The binder, a nanobody, covered a surface of a DUF6265 domain-containing protein from Pseudomonadota made up of β-strands, their neighbouring loops and a helix near the N-terminus. Aromatic and aliphatic side chains lay there among polar and charged ones, including several arginines.

Target sequence: MIKLLKSAMIAAALLSGACAAQAQTAAPLAVATIDDAAWLAGRWVGEGFGGQMEEAWTPPVGGQMVGHFRYWRDGQPQFYEFLMMDVVEGGVRMRVKHFNPDMVGWEEKAEWVTFEPVSAGPDALIFNGLEIRREGADRIVMTIRLRHGETITEEILRFQRAPL

Starting nanobody: QVQLVESGGGLVQAGGSLRLSCAASGSTNGIFFMGWYRQAPGKQRELVAAIFVGGATEYGDFVKGRFTISRGNAKNTVYLQMNSLSVEDTAVYYCAALSFGLRGSLRMYWGQGTQVTVSS

All structures and changes in binding described here were computed, not measured. Residues are numbered sequentially along each chain, not by an antibody scheme. Each candidate was made from and compared with the template, meaning the best design up to that point.

## Candidate 1: G30L

G30L in CDR1 gave a large predicted gain and was carried forward. Glycine had only grazed target W106, whereas leucine lay against both W106 and E107 of that target loop. Covering the tryptophan with a hydrophobic side chain probably helped, although contacts also shifted elsewhere: binder G54 gained a backbone hydrogen bond to target Q76, and binder N29 stopped packing against W106.

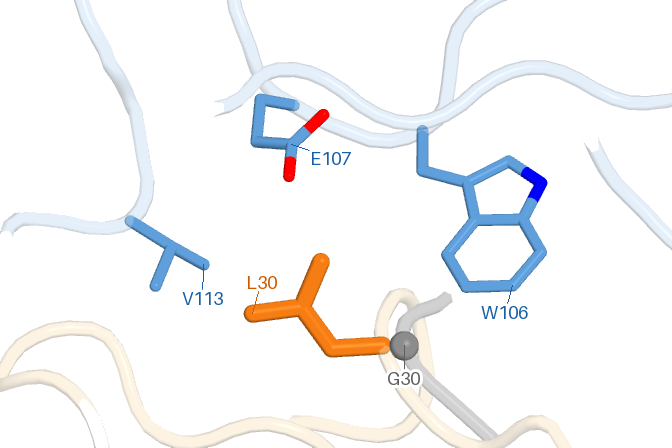
G30L beside target W106, E107 and V113, with the old residue in gray, the new side chain in orange and target residues in blue. Each close-up shows one of several predicted models, with close polar atoms joined by dashes; the text counts only contacts that most of the models share.

## Candidate 2: F52Y

With F52Y in CDR2, predicted binding was far weaker, and the template was kept. Phenylalanine had sat among target L5, Y71, R73 and Q78. The candidate could not be placed reliably on the target, so its contacts offered no explanation. One possibility is that this site had no room or polar partner for the added hydroxyl.

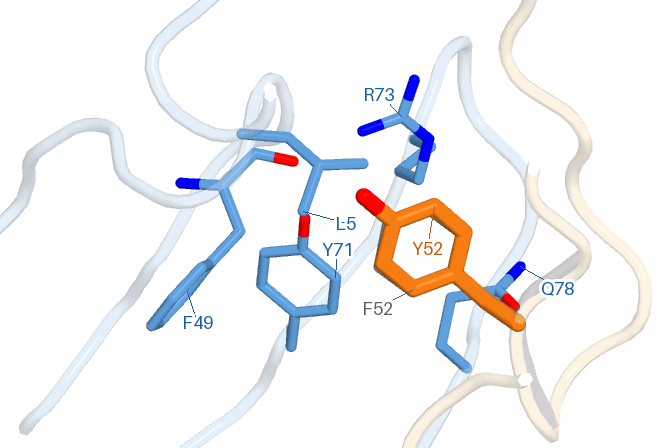
F52Y laid onto the template's pose, with target L5, F49, Y71, R73 and Q78.

## Candidate 3: F33Y

F33Y in CDR1 strengthened predicted binding, and this candidate became the template. Either ring rested against L5 in the target's helix, and the only other change was that binder E58 lost its contact with L5. No new hydrogen bond appeared, leaving the gain unexplained by the contacts.

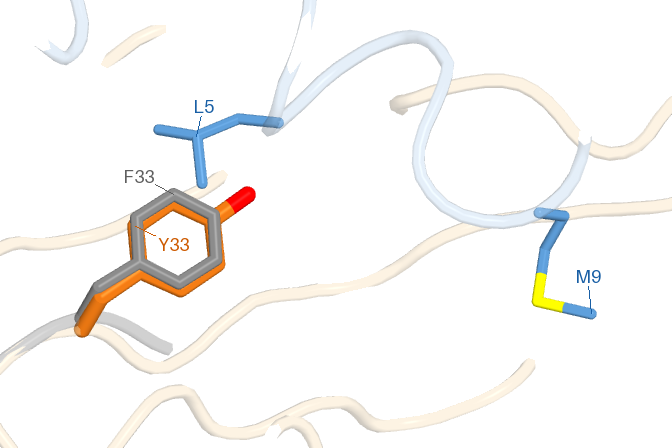
F33Y with target L5 and M9.

## Candidate 4: R103S

Predicted binding was essentially unchanged by R103S in CDR3, which was not adopted. Arginine and serine alike only brushed target T114 and N128. Removing a long, charged side chain at no evident cost suggested that it contributed little to the interface.

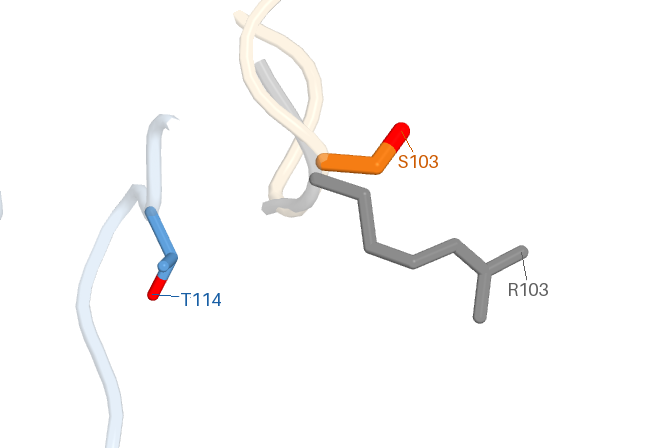
R103S with target T114.

## Candidate 5: F100Y, R103P, R107A

Together, the CDR3 mutations F100Y, R103P and R107A produced a predicted loss and were set aside. Tyrosine kept the phenylalanine's contacts with target F79, H98 and W106 and added a hydrogen bond to target E81. Proline stayed at the fringe, near target T114. Alanine removed a positive charge beside target R147 but also gave up packing against it, and binder S105 lost contact with target R145.

Burial of the hydroxyl, a backbone constrained by proline or the reduced packing could each have been responsible. A new hydrogen bond and the removal of a like charge were evidently not enough in this combination.

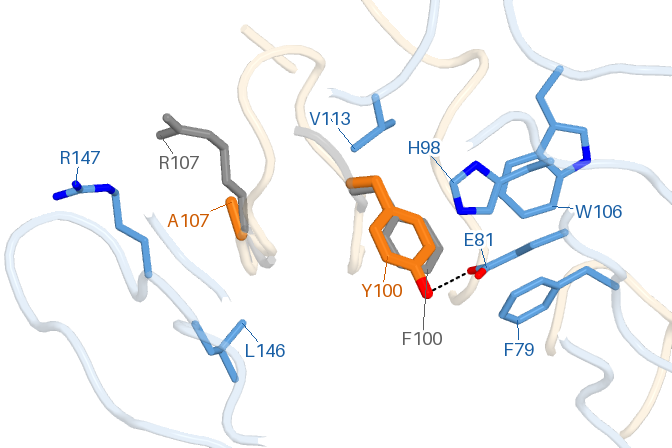
F100Y and R107A with target F79, E81, H98, W106, L146 and R147.

## Candidate 6: A56S, S105G, R107E

A56S in CDR2, with S105G and R107E in CDR3, produced a predicted gain, and all three entered the template. Serine 56 kept alanine's packing against target R73 and its backbone hydrogen bond to target Q78, and added a hydrogen bond to R73. Glycine 105 gave up the serine's packing against target R145, while neighbouring binder G104 gained a backbone hydrogen bond to that residue. Glutamate 107 made only slight contact with target L146 and R147, but ended the close approach of two arginines.

Better hydrogen bonding, glycine's backbone freedom and reduced repulsion were all plausible contributors, but none of the mutations was tested alone.

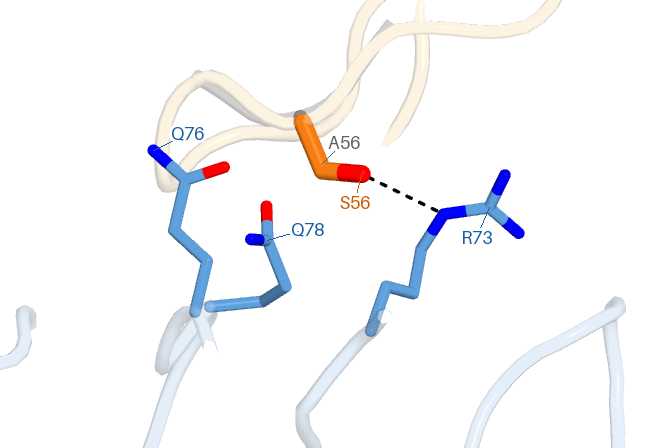
A56S with target R73, Q76 and Q78.

## Candidate 7: V53Y

V53Y in CDR2 weakened predicted binding, so valine stayed. It had lain against target F79 and W106. Tyrosine still reached W106 but exchanged F79 for packing and a hydrogen bond with target N100. Binder F52 also lost contact with target Q78, and binder G54 its bond to target Q76, suggesting that the larger ring disturbed the seating of CDR2.

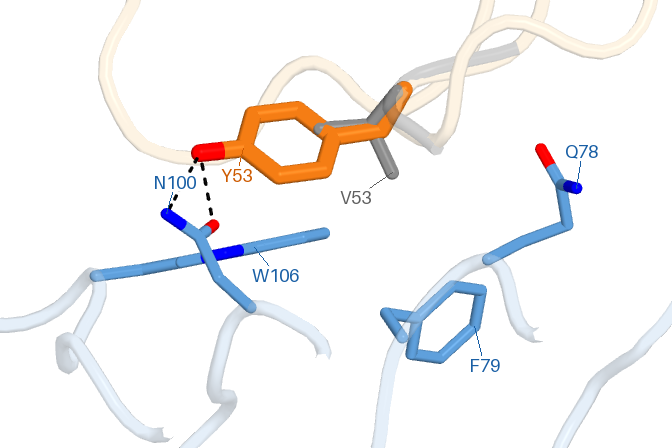
V53Y with target Q78, F79, N100 and W106.

## Candidate 8: F32M

F32M in CDR1 made no appreciable difference to predicted binding and was not retained. Phenylalanine had contacted target F79 and W106, while methionine contacted F79 and F49. One hydrophobic contact apparently made up for another.

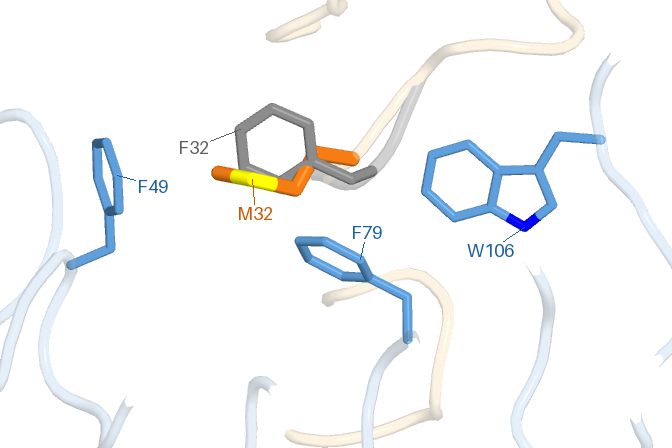
F32M with target F49, F79 and W106.

## Candidate 9: G54T

A predicted loss followed G54T in CDR2, and the template stood. The glycine backbone had hydrogen-bonded to target Q76 and Q78. Threonine bonded to Q78 and leaned on target Q78 and P101, but the Q76 bond disappeared. Its binder neighbours also suffered: F52 lost target F49, V53 lost target F79, and G55 lost its bond to Q78. A branched side chain probably kept the loop from lying as closely along the strand.

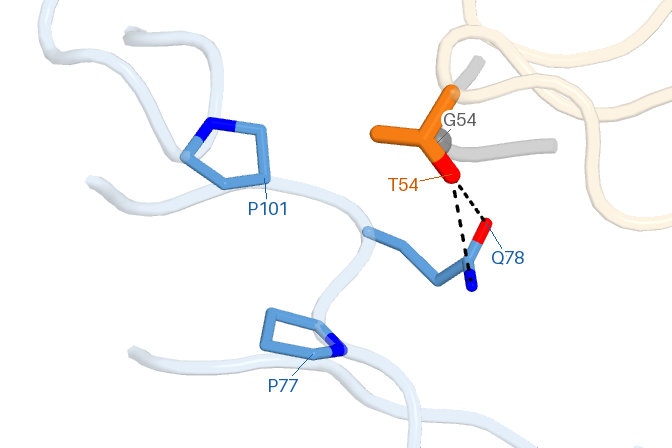
G54T with target P77, Q78 and P101.

## Candidate 10: G55D

G55D in CDR2 left predicted binding about level and was not carried forward. Glycine's backbone hydrogen bond to target Q78 gave way to glancing contact with Q76 and Q78. That bond therefore seemed dispensable, and this position possibly less constrained than the preceding one.

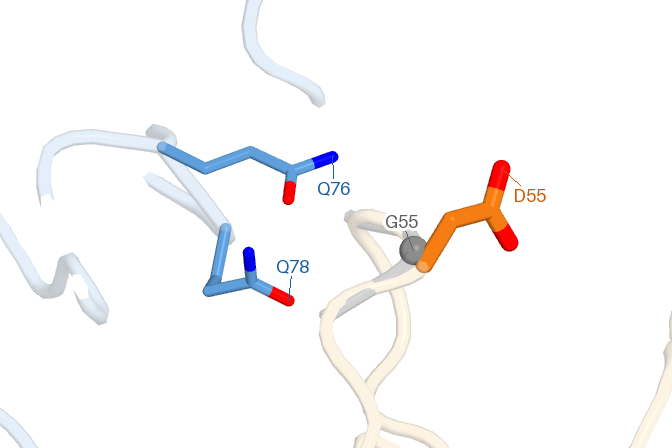
G55D with target Q76 and Q78.

## Candidate 11: E107Y

E107Y in the binder's CDR3 brought neither a predicted gain nor a loss, and glutamate was kept. Tyrosine lay against target R147, whereas glutamate had only skimmed L146 and R147. A negative charge was apparently not required here, although the added packing may have offset its removal.

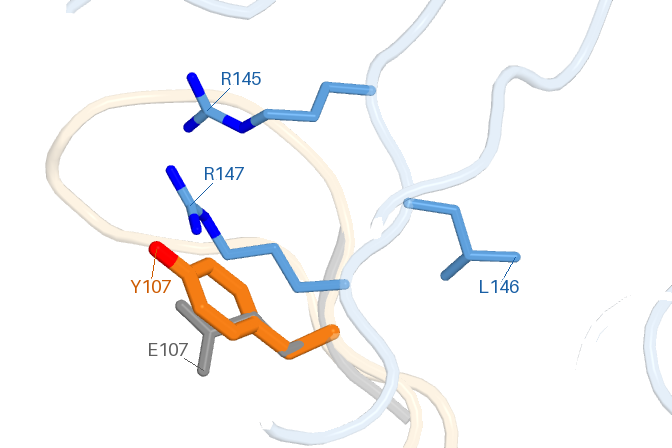
Binder E107Y with target R145, L146 and R147.

## Candidate 12: L106I

With L106I in CDR3, predicted binding held steady, and the template was unchanged. Both isomers fitted against target F49, I144 and L146 and made backbone-to-backbone hydrogen bonds with target R145 and R147. Elsewhere, binder E107 gained a salt bridge to R147 and binder F32 lost contact with target F79. The site seemed to accept either branching pattern with the backbone pairing intact.

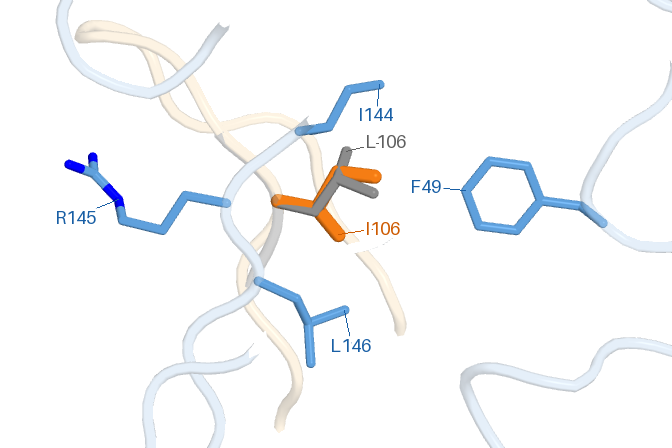
L106I with target F49, I144, R145 and L146.

## Candidate 13: F52P

F52P in CDR2 caused a large predicted loss and was dropped. The phenyl ring had bridged target F49, Y71, R73 and Q78, while proline scarcely reached the last two. Binder F32 and V53 both lost target F79, and binder G54 lost its bond to target Q76. New contacts between binder E58 and target I2 did not compensate. Proline may also have distorted the loop, but together with F52Y the result pointed to a site closely matched to phenylalanine.

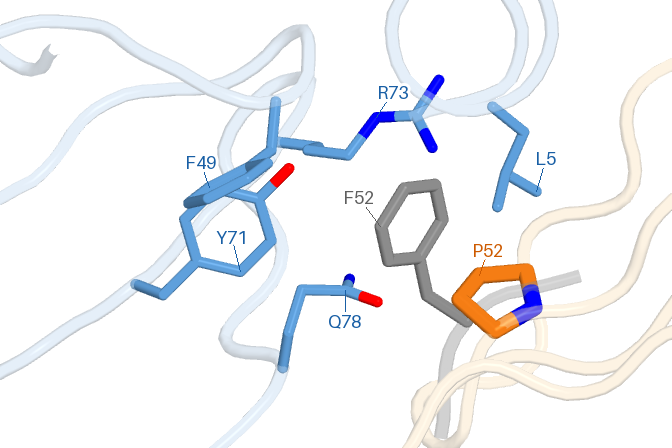
F52P with target L5, F49, Y71, R73 and Q78.

## Candidate 14: F100Q

Predicted binding was far weaker with F100Q in CDR3, which was not adopted. Phenylalanine had nestled among target F79, H98 and W106. In the candidate the whole pose shifted, leaving glutamine against target S16, and CDR1 lost contacts with target W106 and F79. A flexible polar amide was probably a poor match for that cluster of rings, and the shift suggested that F100 helped to orient the nanobody.

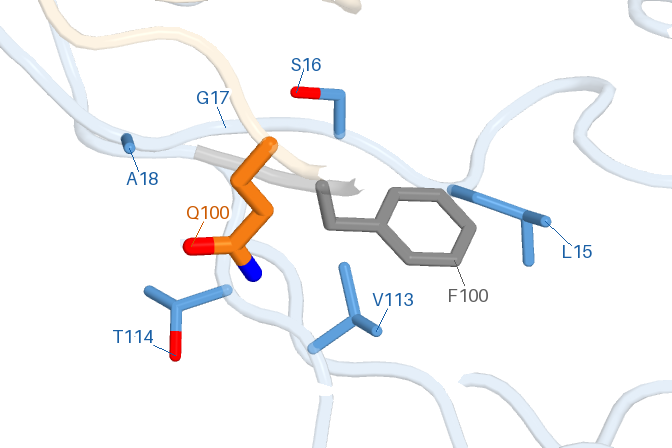
F100Q, with the template laid onto the new pose, near target L15, S16, G17, A18, V113 and T114.

## Candidate 15: E107Q

The CDR3 mutation E107Q left predicted binding much the same, so the template remained. Glutamine rested against target R147, which glutamate had barely reached. As with tyrosine, a neutral residue served as well as an acidic one. If this position contributed to the gain in candidate 6, removal of the arginine was a likelier reason than attraction to glutamate.

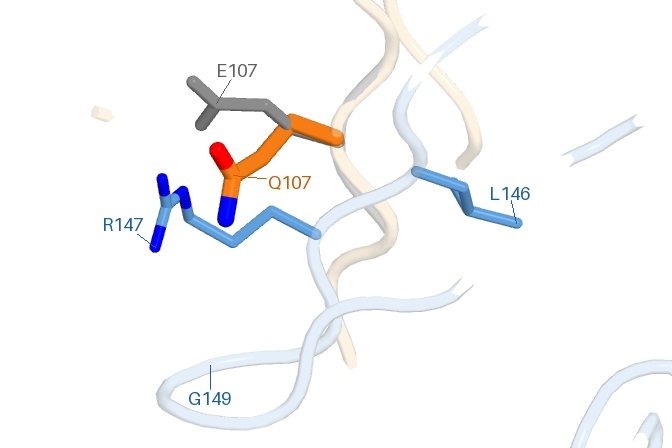
Binder E107Q with target L146, R147 and G149.

## Candidate 16: F100L

F100L in CDR3 led to a predicted loss and was not kept. Leucine preserved the contacts with target H98 and W106 but not F79, and binder S56 lost its backbone hydrogen bond to target Q78. The loss was milder than with glutamine, suggesting that hydrophobicity maintained the pose while the broader phenyl ring filled the site more completely.

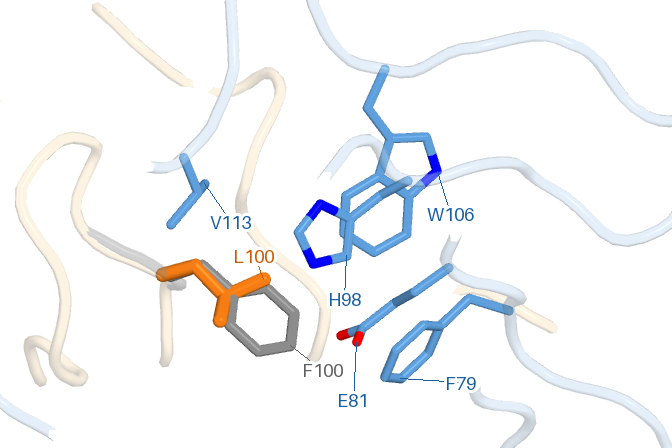
F100L with target F79, E81, H98, W106 and V113.

## The resulting design

Candidate 6 was the best design overall. It carried G30L, F33Y, A56S, S105G and R107E, its interface was modelled with confidence, and its predicted binding was far stronger than that of the starting nanobody.

Final sequence: QVQLVESGGGLVQAGGSLRLSCAASGSTNLIFYMGWYRQAPGKQRELVAAIFVGGSTEYGDFVKGRFTISRGNAKNTVYLQMNSLSVEDTAVYYCAALSFGLRGGLEMYWGQGTQVTVSS

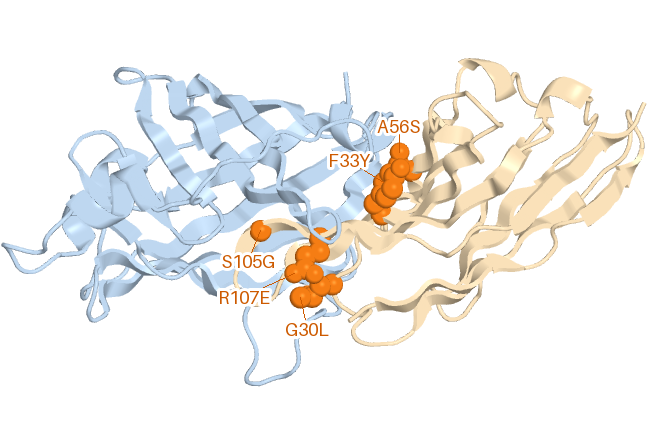
The final complex, with the target in pale blue, the binder in pale orange and side chains that differ from the start as orange spheres.

Against this target, the predictions favor phenylalanine at two binder positions: 52, facing target F49, Y71, R73 and Q78, and 100, facing target F79, H98 and W106. Around these they favor hydrophobic cover for the F79 and W106 patch, from leucine at binder position 30, phenylalanine or methionine at 32 and a compact valine at 53. Tyrosine is preferred at 33, for reasons the contacts did not reveal.

They also favor loops that lie close enough to hydrogen-bond through their backbones. In CDR2 this means glycine at 54 beside target Q76 and Q78, with binder S56 and E58 engaging target R73. In CDR3, the backbones of L102, G104, L106 and M108 pair with target T114, R145 and R147, and position 106 takes leucine or isoleucine. Binder position 107 accepts glutamate, glutamine or tyrosine, although replacing its arginine was favored only together with A56S and S105G. Binder positions 55 and 103 tolerated aspartate and serine, respectively.

The predictions argue against tyrosine or proline at binder position 52, glutamine or leucine at 100, and added bulk at 53 or 54. A new hydrogen bond at either of those last two positions did not make up for the surrounding contacts that were lost.